# Reshaping a minibinder against a toxin-antitoxin translational repressor

Our target was the cytotoxic translational repressor of a toxin-antitoxin stability system from Desulfovibrionaceae, or possibly one domain of it: MTFSPKAKKQKTKLPARIAERLDALRIKIEATGPIQSNILHFGRLQGWPGETYHGHLNKGRPTYVVIWQVEKDSVQVVEVIYAGTHEKAPY

Our starting binder was an 88-residue minibinder: SPYYKLSPRERRLARKYFRVLLKNRRFRRALRKLLDHPKENDQDAYDTAYEVILEILKADPSLSRDEVSKVANEIHDQIVAEVDRLAA

Structure prediction before any mutation:
């Protein structure tokens, strides 16, 4: 699993505990794939290219969210394209 | 919004299971910490509460994965709303 240039920069700005949760999510996606139904508010983003998923990295507030995208025709290639606050998410 | 809308059944399940959760000692302890210290944003208490929510919902074989996810989200969001109210 990779990070887009934008998401890589966003990760460096995350609180340490949130960045740790993002790393844990990476491990889960690499192990079990992009469907992560136990993640709070997990879902597929309708109207987005390909298979684009999202979920919350933490509970309560402030809310941090992550968006990841499966490369077309390759479920083994997953890219994080957003990691930041819910308020600034590109929804 | 990417979030799901709840059906009447899912709303009934959320009310039912919130009452069940209030009888669970681990959930009550986590909830008490959250409500007693609403400005602390206690991630461990939230994680524990959410873990218990999932455990209890998953134990009901009549619930689909989608129902478990949606009902768990709703119960969690209600807790956050009450914590926000107390922190105001």
């Amino acid at each position: 699993m990779t990070f887009s240039p934008k998401a890589k920069k966003q990760k460096t700005k995350l609180p340490a505990r949130i960045a740790e949760r993002l790393d844990a999510l990476r491990i889960k996606i690499e192990a079990t794939g992009p469907i992560q139904s136990n993640i709070l508010h997990f879902g597929r983003l309708q109207g987005w290219p390909g298979e684009t998923y999202h979920g919350h990295l933490n509970k309560g507030r402030p809310t941090y969210v992550v968006i990841w995208q499966v490369e077309k025709d390759s479920v083994q290639v997953v890219e994080v394209i957003y990691a930041g606050t819910h308020e600034k998410a590109p929804y | 919004s990417p979030y799901y809308k709840l059906s009447p059944r899912e709303r009934r399940l959320a009310r039912k299971y919130f009452r069940v959760l209030l009888k669970n000692r681990r959930f009550r302890r986590a909830l008490r910490k959250l409500l007693d210290h609403p400005k602390e944003n206690d991630q461990d208490a939230y994680d524990t509460a959410y873990e218990v929510i999932l455990e209890i919902l998953k134990a009901d074989p009549s619930l689909s994965r989608d129902e478990v996810s949606k009902v768990a989200n709703e119960i969690h969001d209600q807790i956050v709303a009450e914590v926000d109210r107390l922190a105001a």

Let's begin with the site, which consisted mostly of target loops. One stretch presented Asn38, Leu40 and His41, and another, positively charged, presented Lys59, Gly60 and Arg61. The binder met them mainly with its third and fourth helices, and its Asp47 formed salt bridges with target Arg21 and Lys59.

Every structure, and every verdict on whether binding rose, fell or held, was computed rather than measured. Each mutant was built from the best binder so far, which we'll call the reference, and compared with it.

## Tyr46→His + Asp77→Thr + Asp84→Gln

This triple mutant showed greatly reduced predicted binding. In the reference, Tyr46 on helix 3 lay against target Lys59 and Gly60. On helix 4, Asp77 hydrogen-bonded to target His41, and Asp84 formed a salt bridge with target Arg61. The mutant could not be placed reliably. Removing acids from a basic site may have hurt, but we cannot single out one mutation.

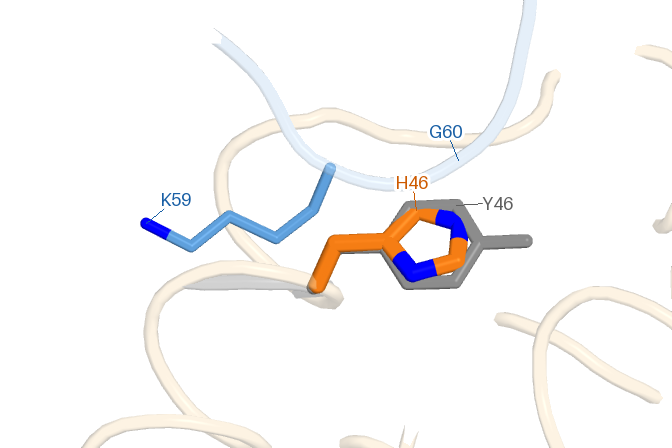
Tyr46→His, with the mutant laid onto the earlier pose, showing the old side chain in gray, the new one in orange, and target Lys59 and Gly60 in blue. Only one of the repeated predictions is pictured each time, with dashes for its possible hydrogen bonds; the text follows the consensus of the predictions, so the two can differ.

## Gln43→Asp

The Gln43→Asp mutant was expected to bind more strongly than the reference. On helix 3, Gln43 had hydrogen-bonded to the backbone of target Lys59. Aspartate kept that bond, added hydrogen bonds to target Asn58 and the Gly60 backbone, and formed a salt bridge with target Arg17. Binder Tyr3 lost its bond to target His86, but a carboxylate apparently suited this basic region well enough to compensate. We carried Asp43 forward.

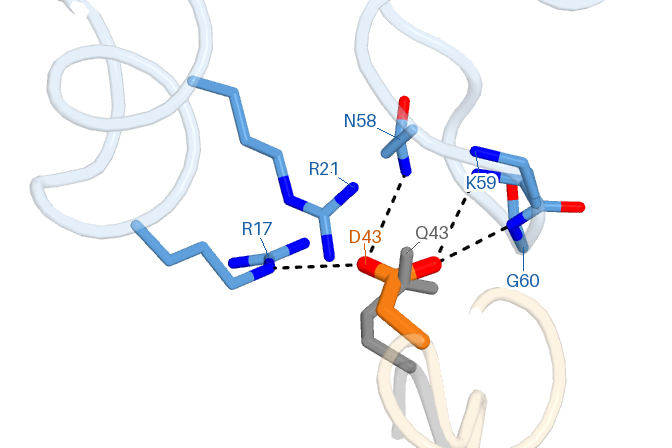
Gln43→Asp with target Arg17, Arg21, Asn58, Lys59 and Gly60.

## Asp77→Glu

When the binder took on Asp77→Glu, its predicted engagement was impaired. Either acid hydrogen-bonded to target His41, so the contacts don't explain the loss. Perhaps the longer side chain cost more to hold in place.

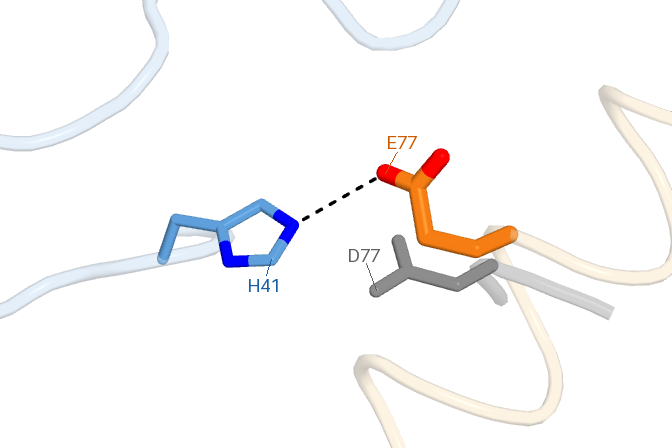
Asp77→Glu beside target His41.

## Arg65→Glu

As modelled, the Arg65→Glu mutant engaged the target about as strongly as the reference did. On helix 4, arginine had rested against target Ser37, and glutamate hydrogen-bonded to it instead. Charge seemed to matter little beside this neutral partner, and the reference kept Arg65.

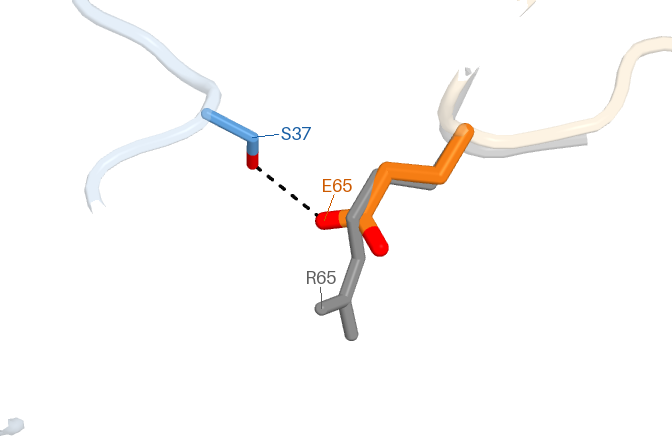
Arg65→Glu beside target Ser37.

## Tyr46→Phe

Tyr46→Phe yielded a binder predicted to be looser. The ring still lay against target Lys59 and Gly60. Only the hydroxyl had gone, which suggests that it contributed something, although the contacts don't reveal what.

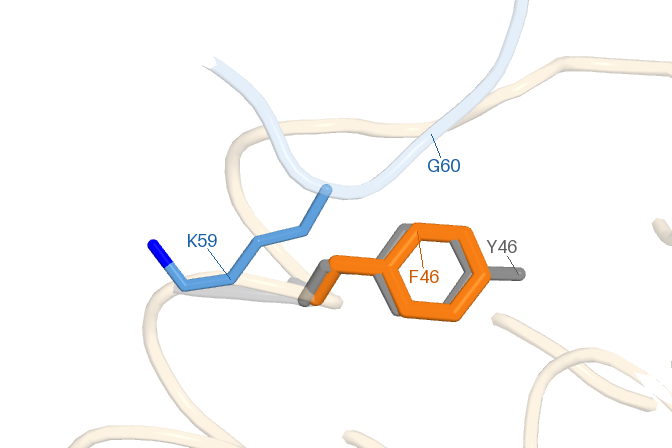
Tyr46→Phe with target Lys59 and Gly60.

## His76→Tyr

With His76→Tyr included, the binder was expected to underperform the reference by a wide margin. His76, on helix 4, had nestled against target Leu40 and Lys59 and hydrogen-bonded to the Lys59 backbone. No dependable pose emerged for the mutant. The larger ring probably could not fit between those loops while keeping that bond.

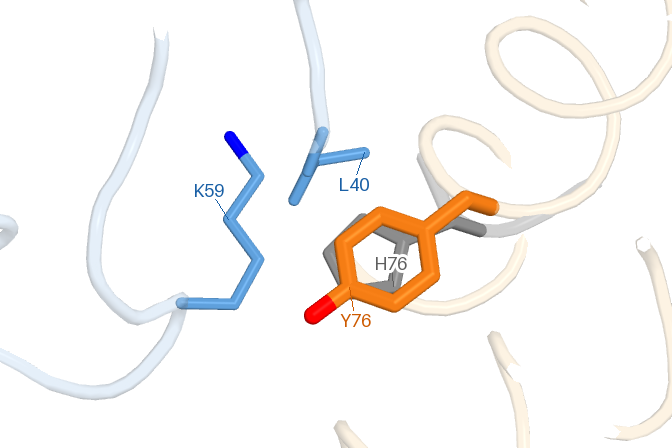
His76→Tyr with target Leu40 and Lys59.

## Asp47→Tyr + Ser69→Gln + His76→Glu

This combination showed sharply reduced computed binding. Tyr47 lay against target Leu40, giving up the salt bridges to Arg21 and Lys59. Where Ser69 had only grazed target Ser37, Gln69 bonded to the target backbone at Ser37 and Phe42. Glu76 left target Leu40, paired with the charge of Lys59 and bonded to the His41 backbone.

The binder also shifted, and its Asp43 lost hydrogen bonds to target Asn58 and Gly60 while gaining a salt bridge to Arg21. Notice that the new contacts apparently failed to repay the loss of the old arrangement.

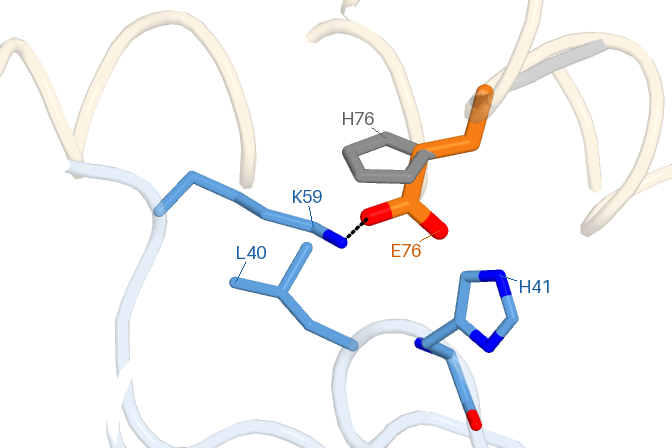
His76→Glu, with the old binder laid onto the new pose, beside target Leu40, His41 and Lys59.

## Asn73→Thr

The Asn73→Thr mutant was predicted to bind much more weakly than the reference. Asn73, on helix 4, had touched target His41 and hydrogen-bonded to its backbone. Threonine stayed in contact but lost the bond. The pose moved too, separating binder Asp43 from target Asn58 and binder Tyr46 from target Gly60. Branching so close to the helix backbone may have spoiled the fit.

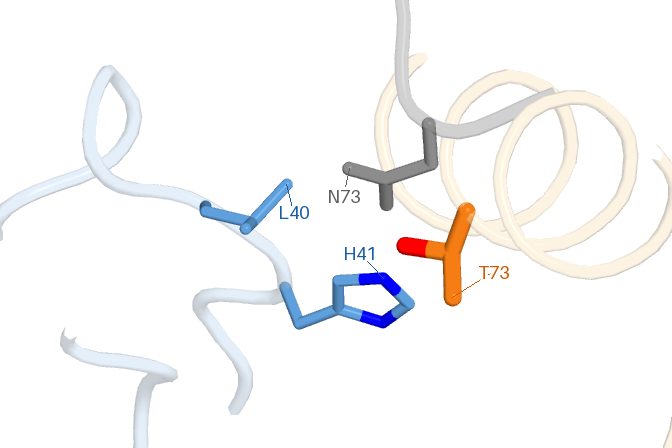
Asn73→Thr with target Leu40 and His41.

## Leu54→Tyr

Once the binder took on Leu54→Tyr, its modelled engagement weakened. Both side chains leaned from helix 3 onto target Asn38, but in the mutant, binder Lys58 lost its hydrogen bond to that residue. The bulkier ring may have disturbed its neighbour one turn along.

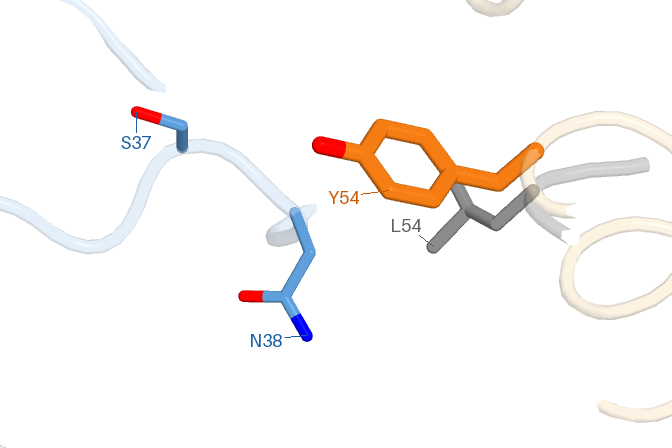
Leu54→Tyr with target Ser37 and Asn38.

## Asn73→Gln

In the prediction, the Asn73→Gln mutant engaged the target far less strongly than the reference did. It found no reliable placement. Glutamine offers the same amide as asparagine, one methylene farther out, so it was plausibly too long for the close approach to the backbone of target His41.

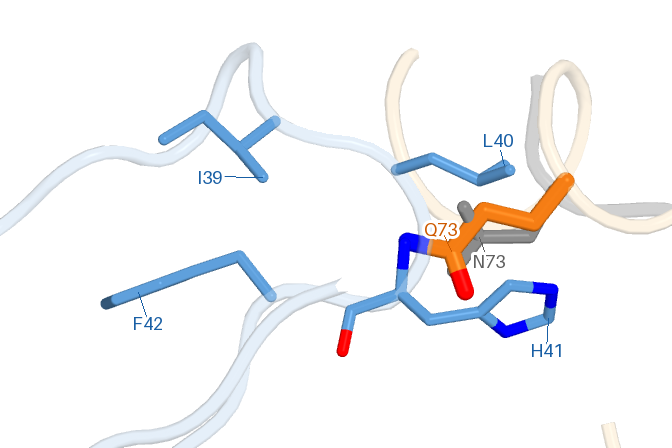
Asn73→Gln with target Ile39, Leu40, His41 and Phe42.

## Asp43→Glu + Lys58→His + Arg65→Glu

Together, these mutations yielded a binder predicted to be much tighter. Glu43 kept the hydrogen bonds to target Asn58 and the backbone of Lys59 and Gly60, though it lost the Arg17 salt bridge. His58 bonded to target Asn38 as lysine had, and Glu65 replaced packing against target Ser37 with a hydrogen bond.

These modest changes don't readily explain so large a gain. Arg65→Glu had been neutral alone, which points toward the other mutations or the combination. All three entered the reference.

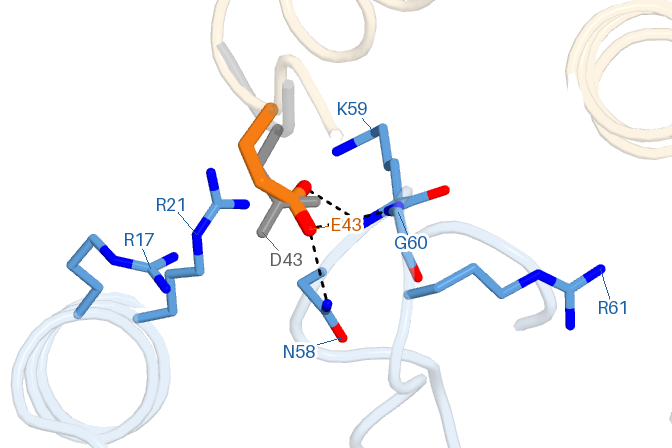
Asp43→Glu with target Arg17, Arg21, Asn58, Lys59, Gly60 and Arg61.

## Glu43→Ser

Carrying Glu43→Ser, the binder was expected to fall far behind the reference. Its position on the target became uncertain. Serine presumably lacked the reach and charge with which glutamate had held the target loop from Asn58 to Gly60.

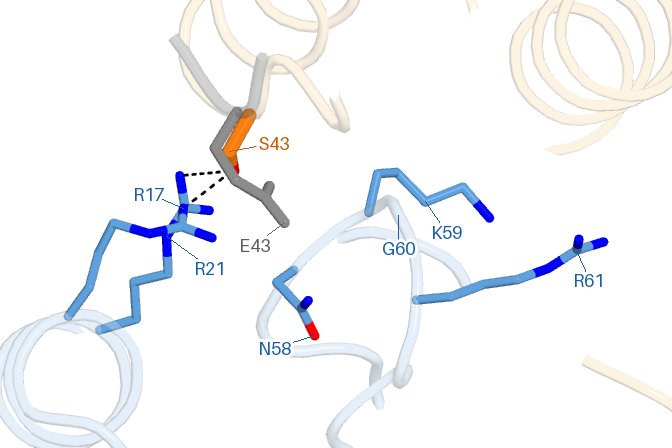
Glu43→Ser with target Arg17, Arg21, Asn58, Lys59, Gly60 and Arg61.

## Tyr46→Arg

The Tyr46→Arg mutant showed a steep drop in predicted binding, and gave no trustworthy pose. The mutation removed the ring that had covered target Lys59 and Gly60, and it brought a positive charge to an already basic loop. Either could have hurt.

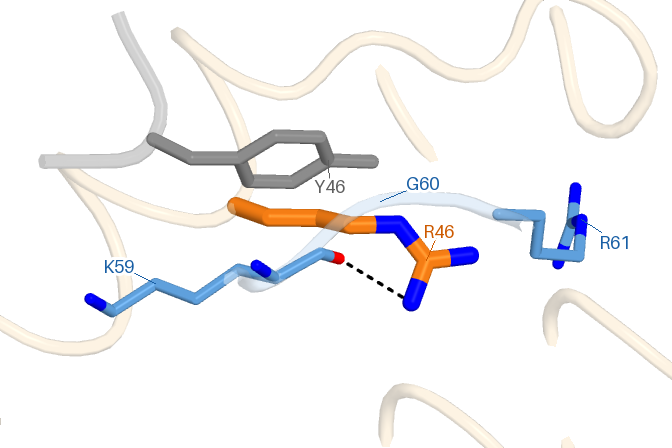
Tyr46→Arg with target Lys59, Gly60 and Arg61.

## Leu54→Glu

The Leu54→Glu mutant was expected to bind more weakly than the reference. Leucine had sat against target Asn38, whereas glutamate hardly reached it, and binder His58 lost its hydrogen bond there. As with tyrosine, replacing Leu54 cost a neighbour its bond, suggesting that leucine helped organize this patch.

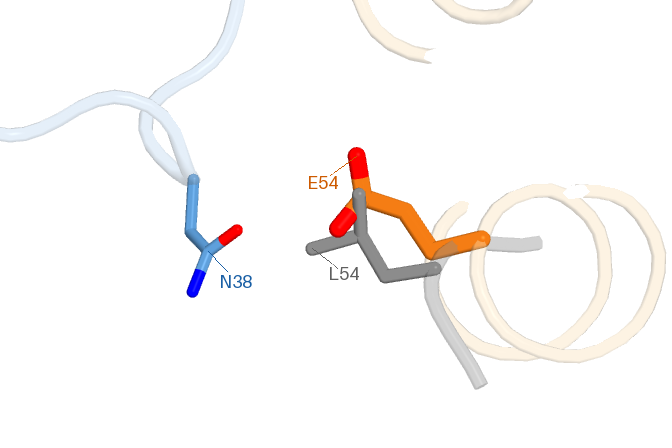
Leu54→Glu beside target Asn38.

## Asn73→Ser

When the binder took on Asn73→Ser, its predicted engagement was enhanced. Serine preserved both the packing against target His41 and the bond to its backbone. Elsewhere, binder Tyr50 and Ser69 gained hydrogen bonds to the target backbone at Asn38 and Ser37, respectively, and binder Tyr3 settled against target His54.

Recall that branched threonine and longer glutamine had both fared badly. A small, unbranched side chain may have let the helices sit closer without sacrificing the bond. We carried Ser73 forward.

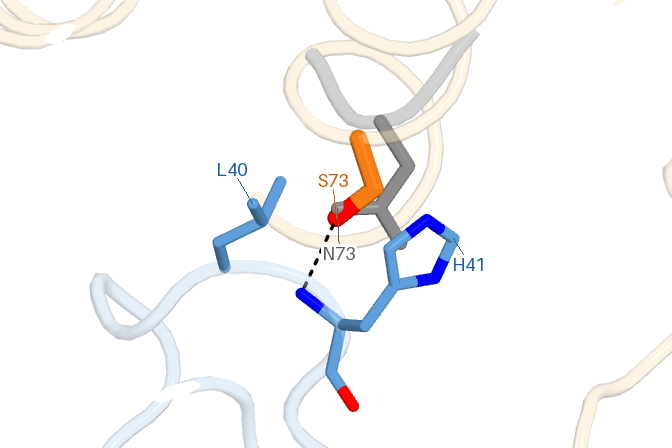
Asn73→Ser with target Leu40 and His41.

## Phe18→Met + Tyr50→Phe + Glu65→Arg

As modelled, this mutant engaged the target far less strongly than the reference did, and in a different pose. Residue 50 left target Asn38, Leu40 and Lys59 for Arg21 and Ala24. Residue 65 traded its bond to target Ser37 for a salt bridge with Asp23. Residue 18, on helix 1, had no lasting target contact in either form. Methionine there might have altered the binder's own packing, but that mutation was not isolated.

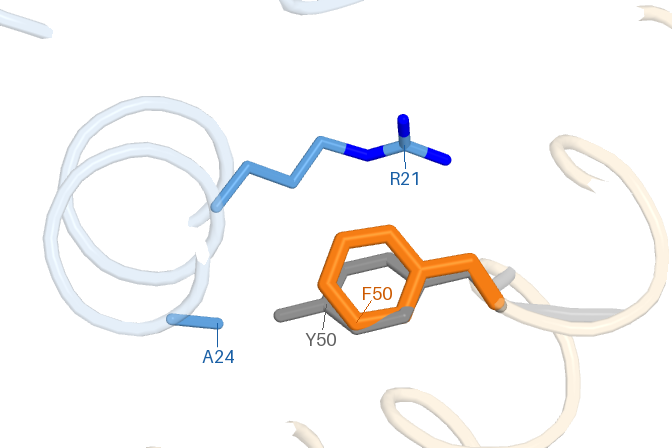
Tyr50→Phe, with the old binder laid onto the new pose, beside target Arg21 and Ala24.

## Glu43→Gln + Val80→Thr + Asp84→Met

This set yielded a binder computed to be much looser. Gln43 touched target Arg17 and kept the Lys59 backbone bond, but lost the bonds to target Asn58 and Gly60. Thr80 rested on target Lys59, which valine had only brushed. Met84 lay against target Gly60 and Arg61 without aspartate's salt bridge.

Binder Asn41 also lost its packing on that loop, although binder Asp77 gained a salt bridge to target Lys59. Losing acids beside the basic loop again looked costly, though we cannot divide the blame.

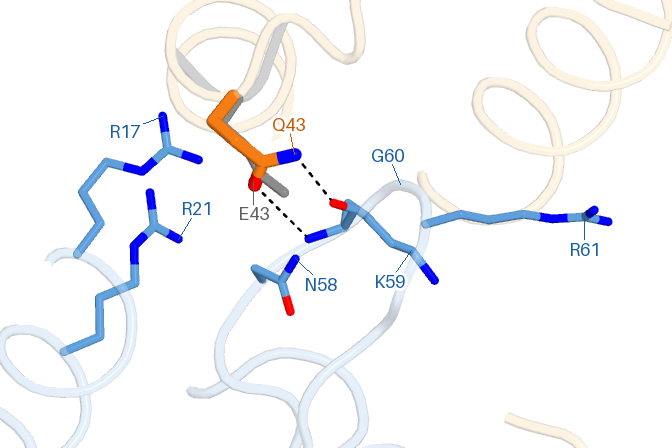
Glu43→Gln with target Arg17, Arg21, Asn58, Lys59, Gly60 and Arg61.

## Tyr50→Phe

With Tyr50→Phe alone, the binder was predicted to track the reference closely. This helix 3 ring stayed against target Leu40 and Lys59, and the lost bond to the Asn38 backbone appeared dispensable. The earlier collapse involving Phe50 therefore probably required one or both of its companion mutations. The reference kept Tyr50.

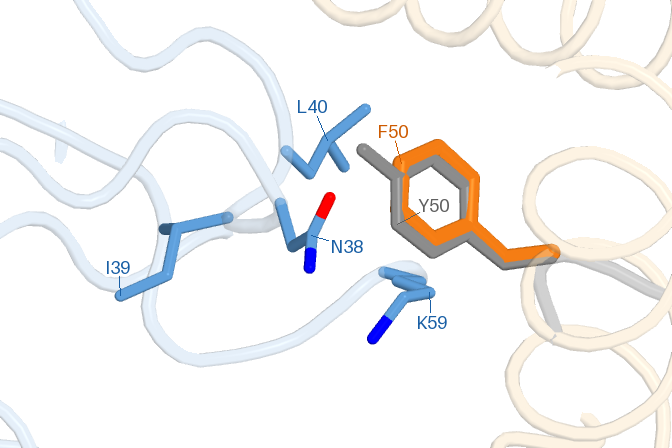
Tyr50→Phe with target Asn38, Ile39, Leu40 and Lys59.

## Glu65→Val

The Glu65→Val mutant showed essentially unchanged predicted binding. Valine gave up the hydrogen bond to target Ser37 and only skimmed that residue. Like the earlier neutral swap from arginine, this suggested a tolerant position. The reference kept Glu65.

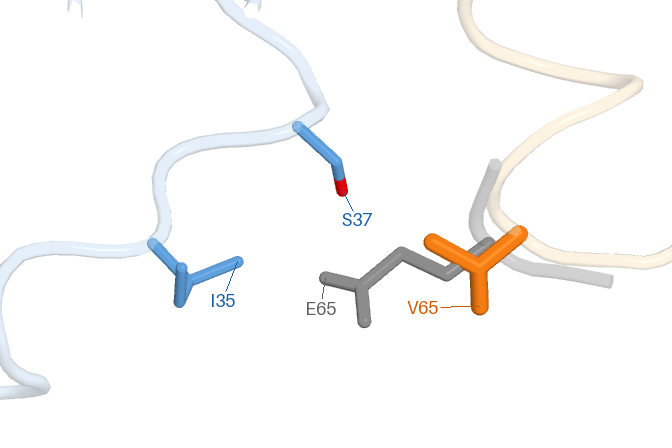
Glu65→Val with target Ile35 and Ser37.

## Gln43→Glu + Lys58→His + Arg65→Glu + Asn73→Ser

That brings us to the best design overall, which differed from the start by these four mutations. Its interface was modelled with confidence, and its predicted binding was far stronger than the starting binder's.

Here is its sequence: SPYYKLSPRERRLARKYFRVLLKNRRFRRALRKLLDHPKENDEDAYDTAYEVILEILHADPSLSEDEVSKVASEIHDQIVAEVDRLAA

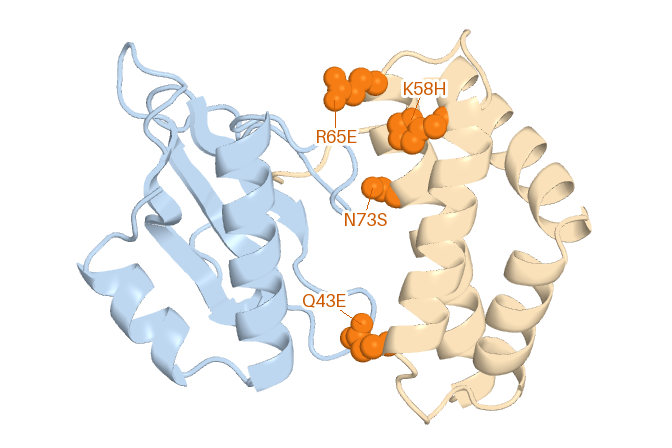
The whole final complex, with the target in pale blue, the binder in pale orange, and side chains that differ from the start as orange spheres.

So what did this target want? Around its basic loop, the predictions favored an acid at binder position 43, able to bond to target Asn58 and the backbone of Lys59 and Gly60. They also favored tyrosine at 46, hydroxyl included, and histidine at 76. The best design retained the salt bridges of Asp47 and Asp84, though neither residue was mutated alone.

Along the target stretch from Asn38 to His41, they favored a binder with a small, unbranched hydrogen-bonding residue at 73, serine being the best tried, and aspartate over glutamate at 77. Either tyrosine or phenylalanine served at 50. Leucine was preferred at 54, beside a residue at 58 that could bond to target Asn38, while 65 accepted quite different side chains.

The predictions argued against putting arginine at 46, enlarging 76, lengthening or branching 73, and stripping acids from the surface facing the basic loop. Above all, they favored side chains that preserved the binder's pose and its hydrogen bonds to the target backbone at His41, Lys59 and Gly60.